Scientist: The target is a DUF4333 domain-containing protein from Nocardiaceae.

Its sequence is: MRARPVTPSTALTGGIAEIACENAIEDQLKAPSTADFPDTNSKRISGGAFDVRGIVDSENAFGGTVRNYFGCTVAPAGYDKHRVTVNELTNN

The starting minibinder is: SLIEDAFRRAVEALAREAASSGRRRVILAVRRDKDGNTVFSIYTVEVDENGKRTYDFPFLTVPADLN

Computed backbone of the complex, before any changes:
């Protein structure tokens, strides 16, 4: 069968969820153009949503590299959208 | 191309929605995925009176090398 259903899909994928989370994290950084994401992972959870976690390295006000740990929930939001909630963005 | 036109129309529609809202902005982001591909994303951000940010991404995310 080659025909695809026309029915709208809430097929949020892990890859899409990771990209969306990383964009939201960058929006919250002081120097987003310096950001690097060496390790981003996703896990499917209920409701077609994803739990996205990872590490972001970016520059602080002193030019040094700061490593933050982040977590997002990315979920279908009706109206053909995905909603990102940033649950965690902490440094050590 | 037809994909570029669809992308432009999506950006224009989101911009009109954001303008009518007054508290929602449209962001175009360019990102590299872990395979090195360039990926374009369009999303909106709304900031409430407490500073809380809500990010909404349409289902369409378009790879940069569209042909």
């Amino acid at each position: 069968m080659r025909a695809r259903p026309v029915t709208p899909s809430t097929a949020l994928t892990g890859g899409i969820a990771e990209i969306a989370c990383e964009n939201a994290i960058e929006d919250q950084l002081k120097a987003p153009s310096t950001a690097d994401f060496p390790d981003t992972n996703s896990k499917r959870i209920s409701g077609g949503a994803f739990d996205v976690r990872g590490i972001v390295d970016s520059e602080n006000a002193f030019g040094g590299t700061v490593r933050n740990y982040f977590g997002c929930t990315v979920a279908p939001a009706g109206y053909d959208k995905h909603r990102v909630t940033v649950n965690e963005l902490t440094n050590n | 191309s037809l994909i570029e036109d669809a992308f432009r129309r999506a950006v224009e529609a989101l911009a009109r929605e954001a303008a009518s809202s007054g508290r929602r902005r449209v962001i175009l982001a360019v990102r590299r995925d872990k395979d090195g591909n360039t990926v374009f994303s369009i999303y909106t951000v709304e900031v409430d009176e407490n500073g809380k940010r809500t990010y909404d991404f349409p289902f369409l995310t378009v790879p940069a090398d569209l042909n």

All structures and changes in binding here are computed predictions, unconfirmed by measurement.

Binder Y43 rests against target N23. Do you estimate that Y43L improves, impairs or maintains binding?

Colleague: It likely impairs binding. The variant has no reliable placement on the target, so its contacts are unknown. Leucine may be too short to replace the ring against N23.

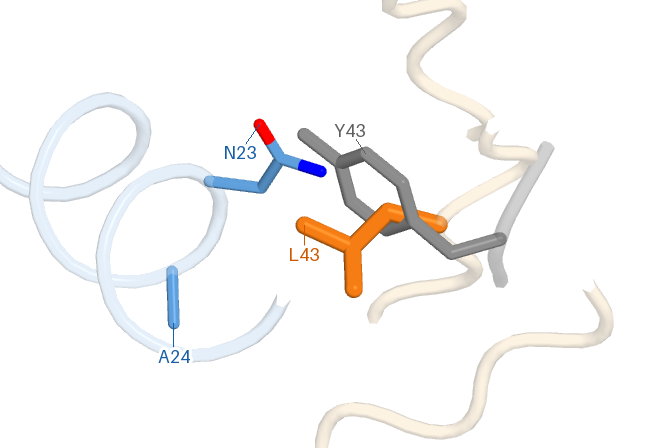
Y43L near target N23 and A24, with the old side chain gray, the new one orange and target residues blue. Here and below, any dashes link polar atoms that lie close in one sampled model; the description keeps to bonds found in a majority of the models.

Scientist: Binder S41 grazes target I19 and N23, and Y43 also meets N23. Binder Y55 contacts target A24 and hydrogen-bonds to D27, Q28 and the V84 backbone, while binder D56 touches target K81 and salt-bridges R83. Would S41M/Y43S/Y55R/D56Y compromise the hold?

Colleague: Yes, it is predicted to, and no clear binding arrangement emerges. Losing both tyrosine rings and the acid facing R83 could contribute, but their effects cannot be separated.

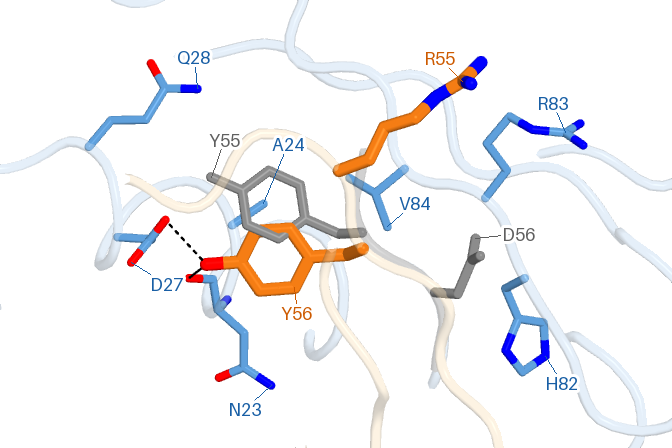
D56Y and Y55R, with target A24, D27, Q28, R83 and V84.

Scientist: Binder R31 salt-bridges target E22 and E26, binder R53 and D56 pair with target D27 and R83 respectively, and binder F59 lies against target T10 and D80 through H82. Does R31S/R53F/D56L/F59L represent an improvement?

Colleague: No, a predicted regression, with the binder's position uncertain. Three charged side chains become neutral, which plausibly spoils the match to the target's acidic helix and basic strand.

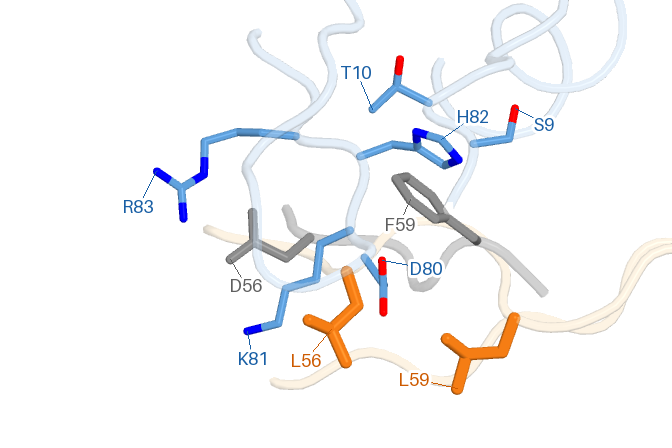
F59L and D56L laid onto the earlier design's pose, beside target T10 and D80 through R83.

Scientist: Binder R9 has no steady partner, and P58 only brushes target D80 through H82. With binder R31 at the target's glutamates and Y43 at its N23, would R9E/R31K/Y43P/P58E tighten or loosen the grip?

Colleague: Loosen it, according to the prediction, which offers no dependable contacts. Lysine preserves the charge at 31, but proline removes a backbone hydrogen-bond donor and may distort the binder's second strand. It is only one suspect among four.

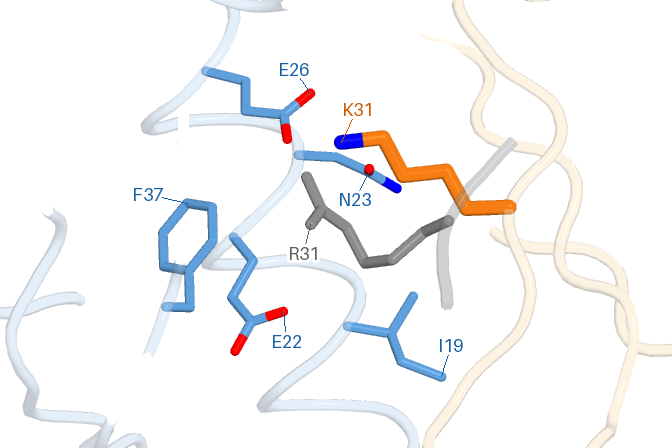
R31K laid onto the earlier design's pose, near target I19, E22, N23 and E26.

Scientist: Binder F57 sits against target A20, N23 and V84. Y43F/R53D/Y55L/F57Y alters it along with the binder residues facing target N23, D27 and Q28. Is this variant predicted to be the better binder?

Colleague: No, predicted worse, and how it would dock is unclear. Binder D53 might repel target D27, leucine lacks the hydrogen-bonding hydroxyl of Y55, and Y57 brings a polar group to a largely nonpolar patch.

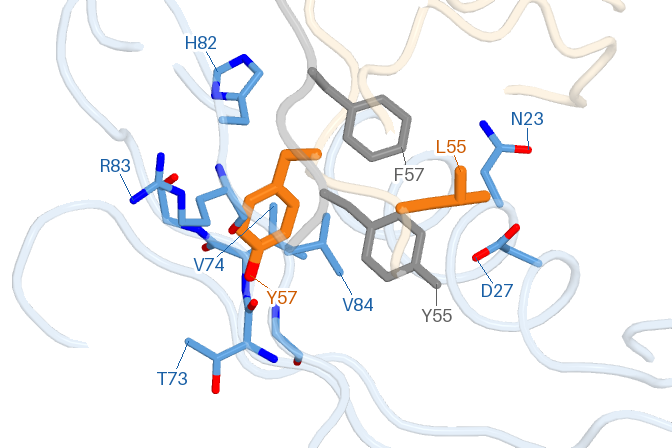
Y55L and F57Y laid onto the earlier design's pose, with target N23, D27, H82 and V84.

Scientist: Binder A29 skims target N23, near the salt bridges of binder R31, while binder F59 bonds backbone to backbone with target D80. Is it correct to say that A29Y/R31Y/F59Y outperforms the running best?

Colleague: No, it is expected to underperform, and no trustworthy complex emerges. Tyrosines at 29 and 31 may crowd the target helix while removing a charge that suits its glutamates.

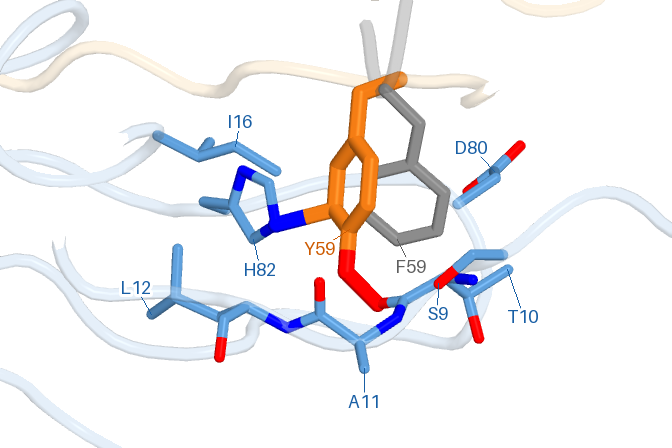
F59Y, with target S9, T10, I16, D80 and H82.

Scientist: Besides covering target A20, N23 and V84, binder F57 makes a backbone hydrogen bond to target H82. What is your estimate for F57I alone?

Colleague: Binding is predicted to suffer, so the starting design remains the running best. The new contacts are unresolved, but isoleucine is also hydrophobic, suggesting that this patch needs the size or flat shape of phenylalanine.

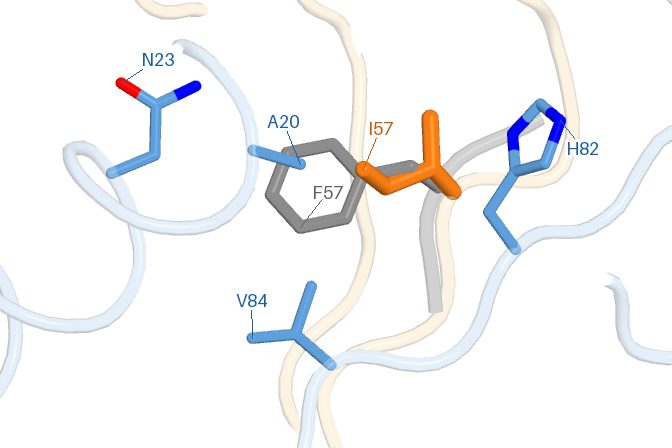
F57I, with target A20, N23, H82 and V84.

Scientist: Binder I27 has no steady target contact, D56 meets target K81 and R83, and P58 lightly touches target D80 through H82. Would I27G/D56E/P58R compromise the hold?

Colleague: Unlikely; the hold is predicted to tighten, and this becomes the running best. Binder R58 lies against target D80 and K81 and salt-bridges D80, despite the like charge on K81. Binder E56 keeps the bridge to target R83, and G27 has no steady partner.

Elsewhere, binder A29 replaces Y43 against target N23, and binder F59 trades target D80 for I16. The added salt bridge is a plausible benefit, though no variant isolates it.

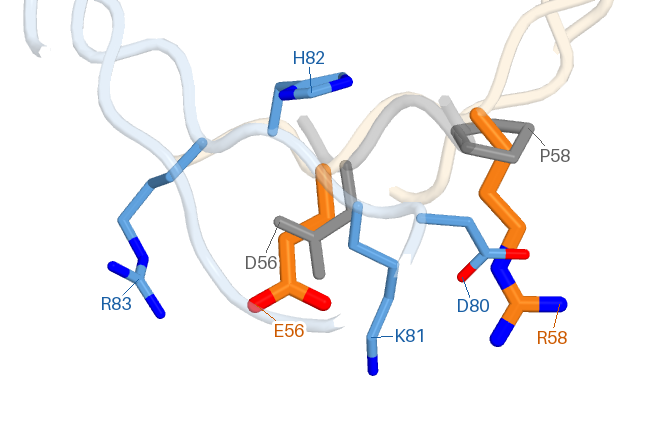
D56E and P58R, with target D80, K81, H82 and R83.

Scientist: Binder K34 pairs with target E18, binder Y55 bonds to target D27 and Q28, and binder F59 now contacts target I16, H82 and the S9 backbone. Does K34E/Y55E/F59L improve binding?

Colleague: No, it is a large predicted regression, without a credible docked structure. Both new glutamates would face acidic target residues, E18 and D27, so repulsion may compound the loss of aromatic packing.

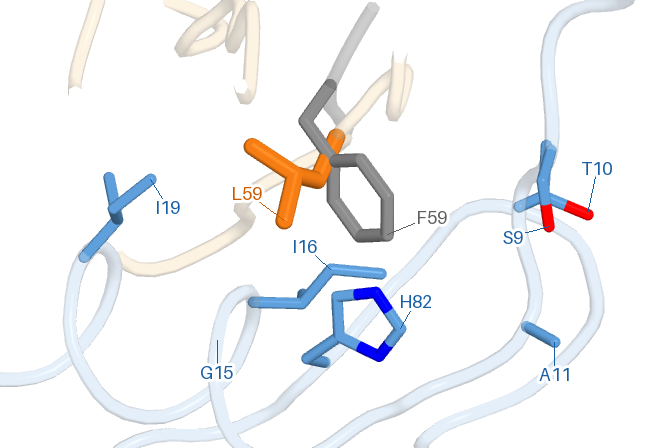
F59L, with target S9, I16, I19 and H82.

Scientist: Binder R31 lies along target I19, N23 and F37 while bridging E22 and E26, and binder E56 pairs with target R83. Binder K52 just reaches target T85, and L60 skims target V6 through P8. Would R31Y/K52Y/E56I/L60H tighten or loosen the grip?

Colleague: The modelled grip loosens greatly, and the binder cannot be placed with confidence. Giving up salt bridges to both the target's helix and its strand is a reasonable explanation.

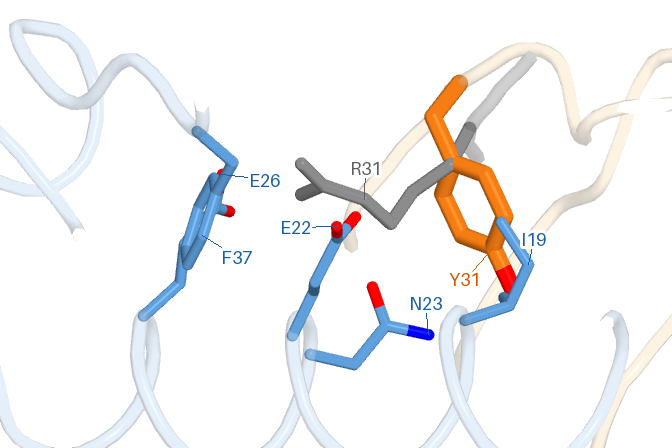
R31Y laid onto the earlier design's pose, with target I19, E22, E26 and F37.

Scientist: F59S removes the binder ring that touches target I16 and H82. Is this variant predicted to bind better?

Colleague: No, predicted comparable, so F59 stays. Binder S59 merely grazes target S9, and binder S41 loses a hydrogen bond to target N23. The ring seems dispensable in this background, despite its contacts.

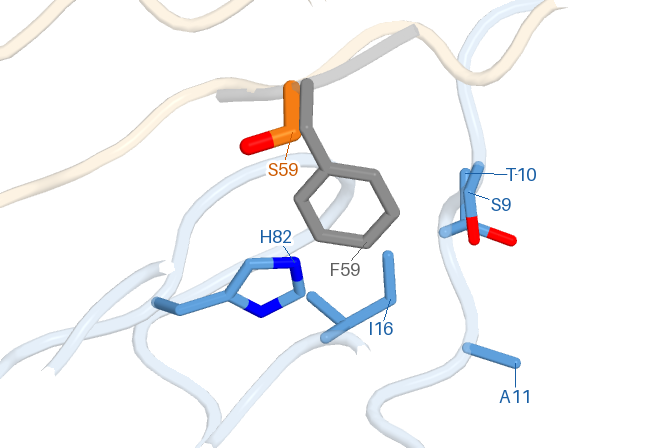
F59S, with target S9, T10, I16 and H82.

Scientist: Binder L60 makes only glancing contact with target V6, T7 and P8. Is it fair to say that L60V outperforms the running best?

Colleague: Yes, it is predicted to, and it is carried forward. Valine touches that loop just as lightly, but binder R9 now rests on target V6 and hydrogen-bonds to its backbone. Valine favors strands, so the benefit may come indirectly through the binder's shape.

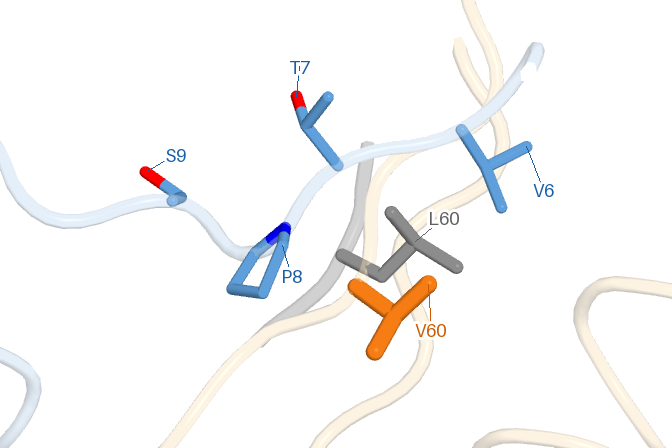
L60V, with target V6, T7, P8 and S9.

Scientist: Binder E17 currently has no steady partner, D33 touches target I19, and L66 brushes target P5. Binder F57 covers target A20, N23, A24 and V84. Would you estimate that E17R/D33N/F57W/L66V improves, impairs or maintains binding?

Colleague: It is expected to impair binding severely, leaving no well-defined interface. Tryptophan may be too bulky between the target's helix and strand, although the other mutations could share the blame.

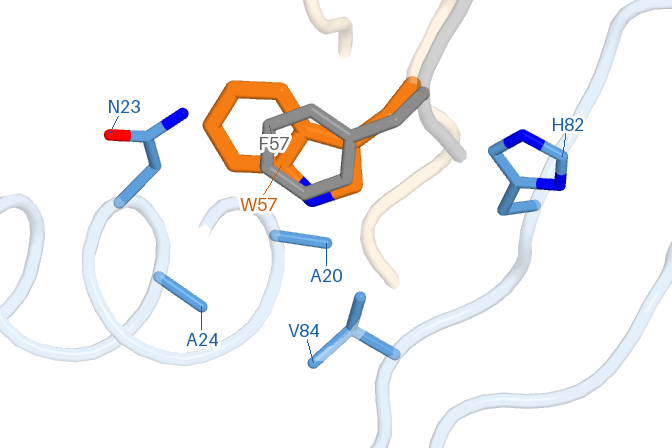
F57W, with target A20, N23, A24, H82 and V84.

Scientist: Binder R25 forms a salt bridge with target D27. Would R25W compromise the hold?

Colleague: Yes, the predicted hold weakens. W25 finds no steady partner, and binder R9 and S41 lose hydrogen bonds to target V6 and N23. Gains elsewhere, including binder Y55 against target V84, apparently do not compensate, suggesting that positive charge is useful at 25.

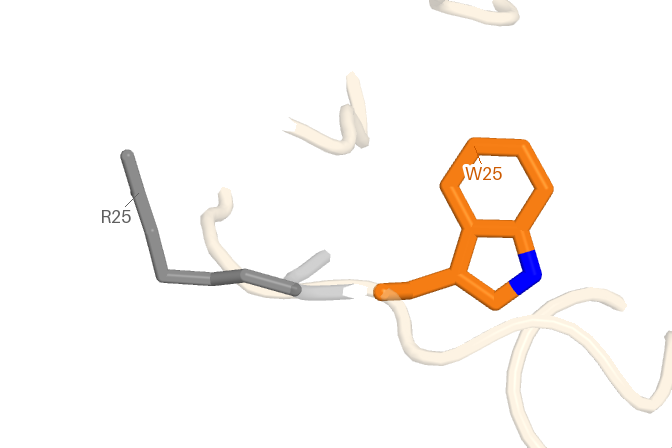
R25W, with the old binder laid onto the new pose and no target residue close enough to draw.

Scientist: Binder T54 leans on target R83, binder F57 fills the patch around target A20 and V84, and binder R58 pairs with target D80. Is T54S/F57S/R58E an improvement?

Colleague: No, a computed regression. Binder S57 keeps the backbone bond to target H82 but loses the packing, while S54 and E58 only graze the target. Strand pairing alone probably cannot make up for the missing ring and salt bridge.

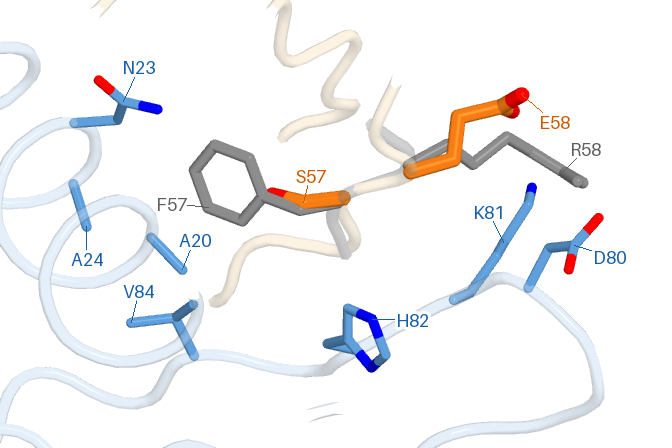
F57S and R58E, with target A20, N23, D80, K81, H82 and V84.

Scientist: Binder A13 and K34 now lack steady contacts, R31 bridges target E22 and E26, and E56 bridges target K81 and R83. Would A13I/R31K/K34R/E56D tighten or loosen the grip?

Colleague: Tighten it, by prediction, making this the running best. Binder R34 salt-bridges target E18 and hydrogen-bonds to the target's T40 backbone. Binder K31 keeps both glutamate bridges, D56 keeps the one to target R83, and I13 has no steady contact.

The reach of R34 may help, though the mutations are not separated. Binder R9 also lets go of target V6, so that contact appears optional.

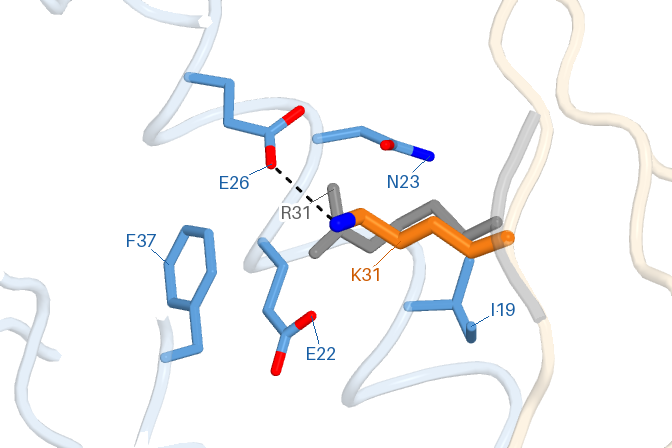
R31K, with target I19, E22, N23, E26 and F37.

Scientist: Binder E46, on the second strand, has no steady target contact. Is E46H predicted to be the better binder?

Colleague: No, predicted comparable, and it is not kept. H46 also lacks a partner, which probably explains the indifference. Binder T54 shifts from target R83 to T85, and binder R53 loses its bond to the target's D27 backbone.

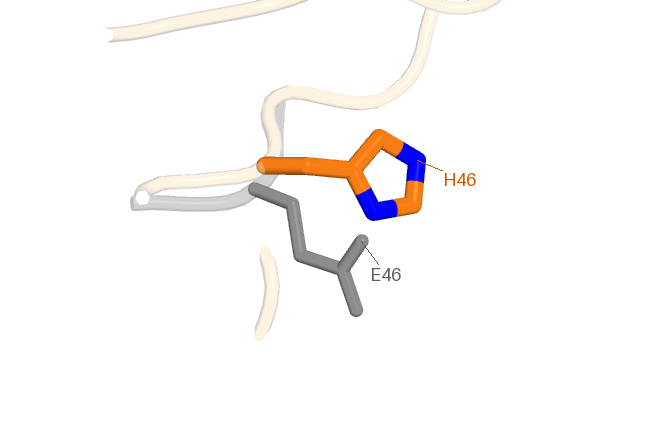
E46H, with no target residue close enough to draw.

Scientist: Which design is best overall?

Colleague: The one carrying A13I/I27G/R31K/K34R/P58R/L60V, with position 56 back to aspartate. It is predicted to bind far better than the start, through a confidently modelled interface.

Its sequence is: SLIEDAFRRAVEILAREAASSGRRRVGLAVKRDRDGNTVFSIYTVEVDENGKRTYDFRFVTVPADLN

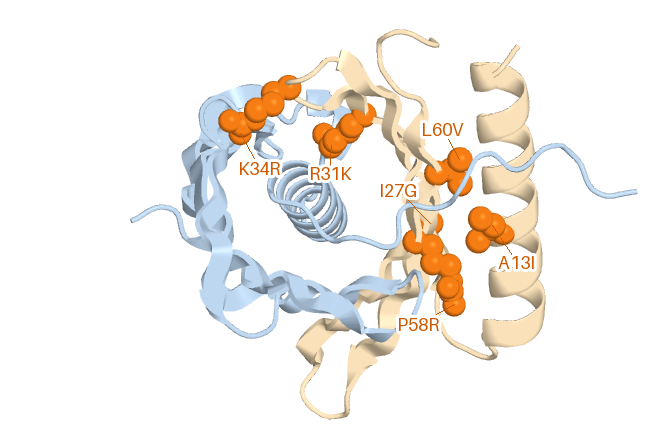
The final complex, with the target pale blue, the binder pale orange and side chains that differ from the start as orange spheres.

Scientist: What does this target want from a binder?

Colleague: The predictions favor a binder strand that pairs with the backbone of target H82 and V84. On it, F57 covers target A20, N23 and V84, while Y55 hydrogen-bonds to target D27 and Q28. Valine is preferred to leucine at binder position 60, and 59 can tolerate serine.

Around that core, they favor complementary charges: binder R25 and R53 for target D27, lysine or arginine at 31 for target E22 and E26, R34 for target E18, R58 for target D80, and an acid at 56 for target R83. Of these, only position 25 is changed alone, so the rest are less certain.

They argue against neutralizing or reversing those charges, trading Y43 for leucine in the starting design, or replacing F57, even with another hydrophobic side chain.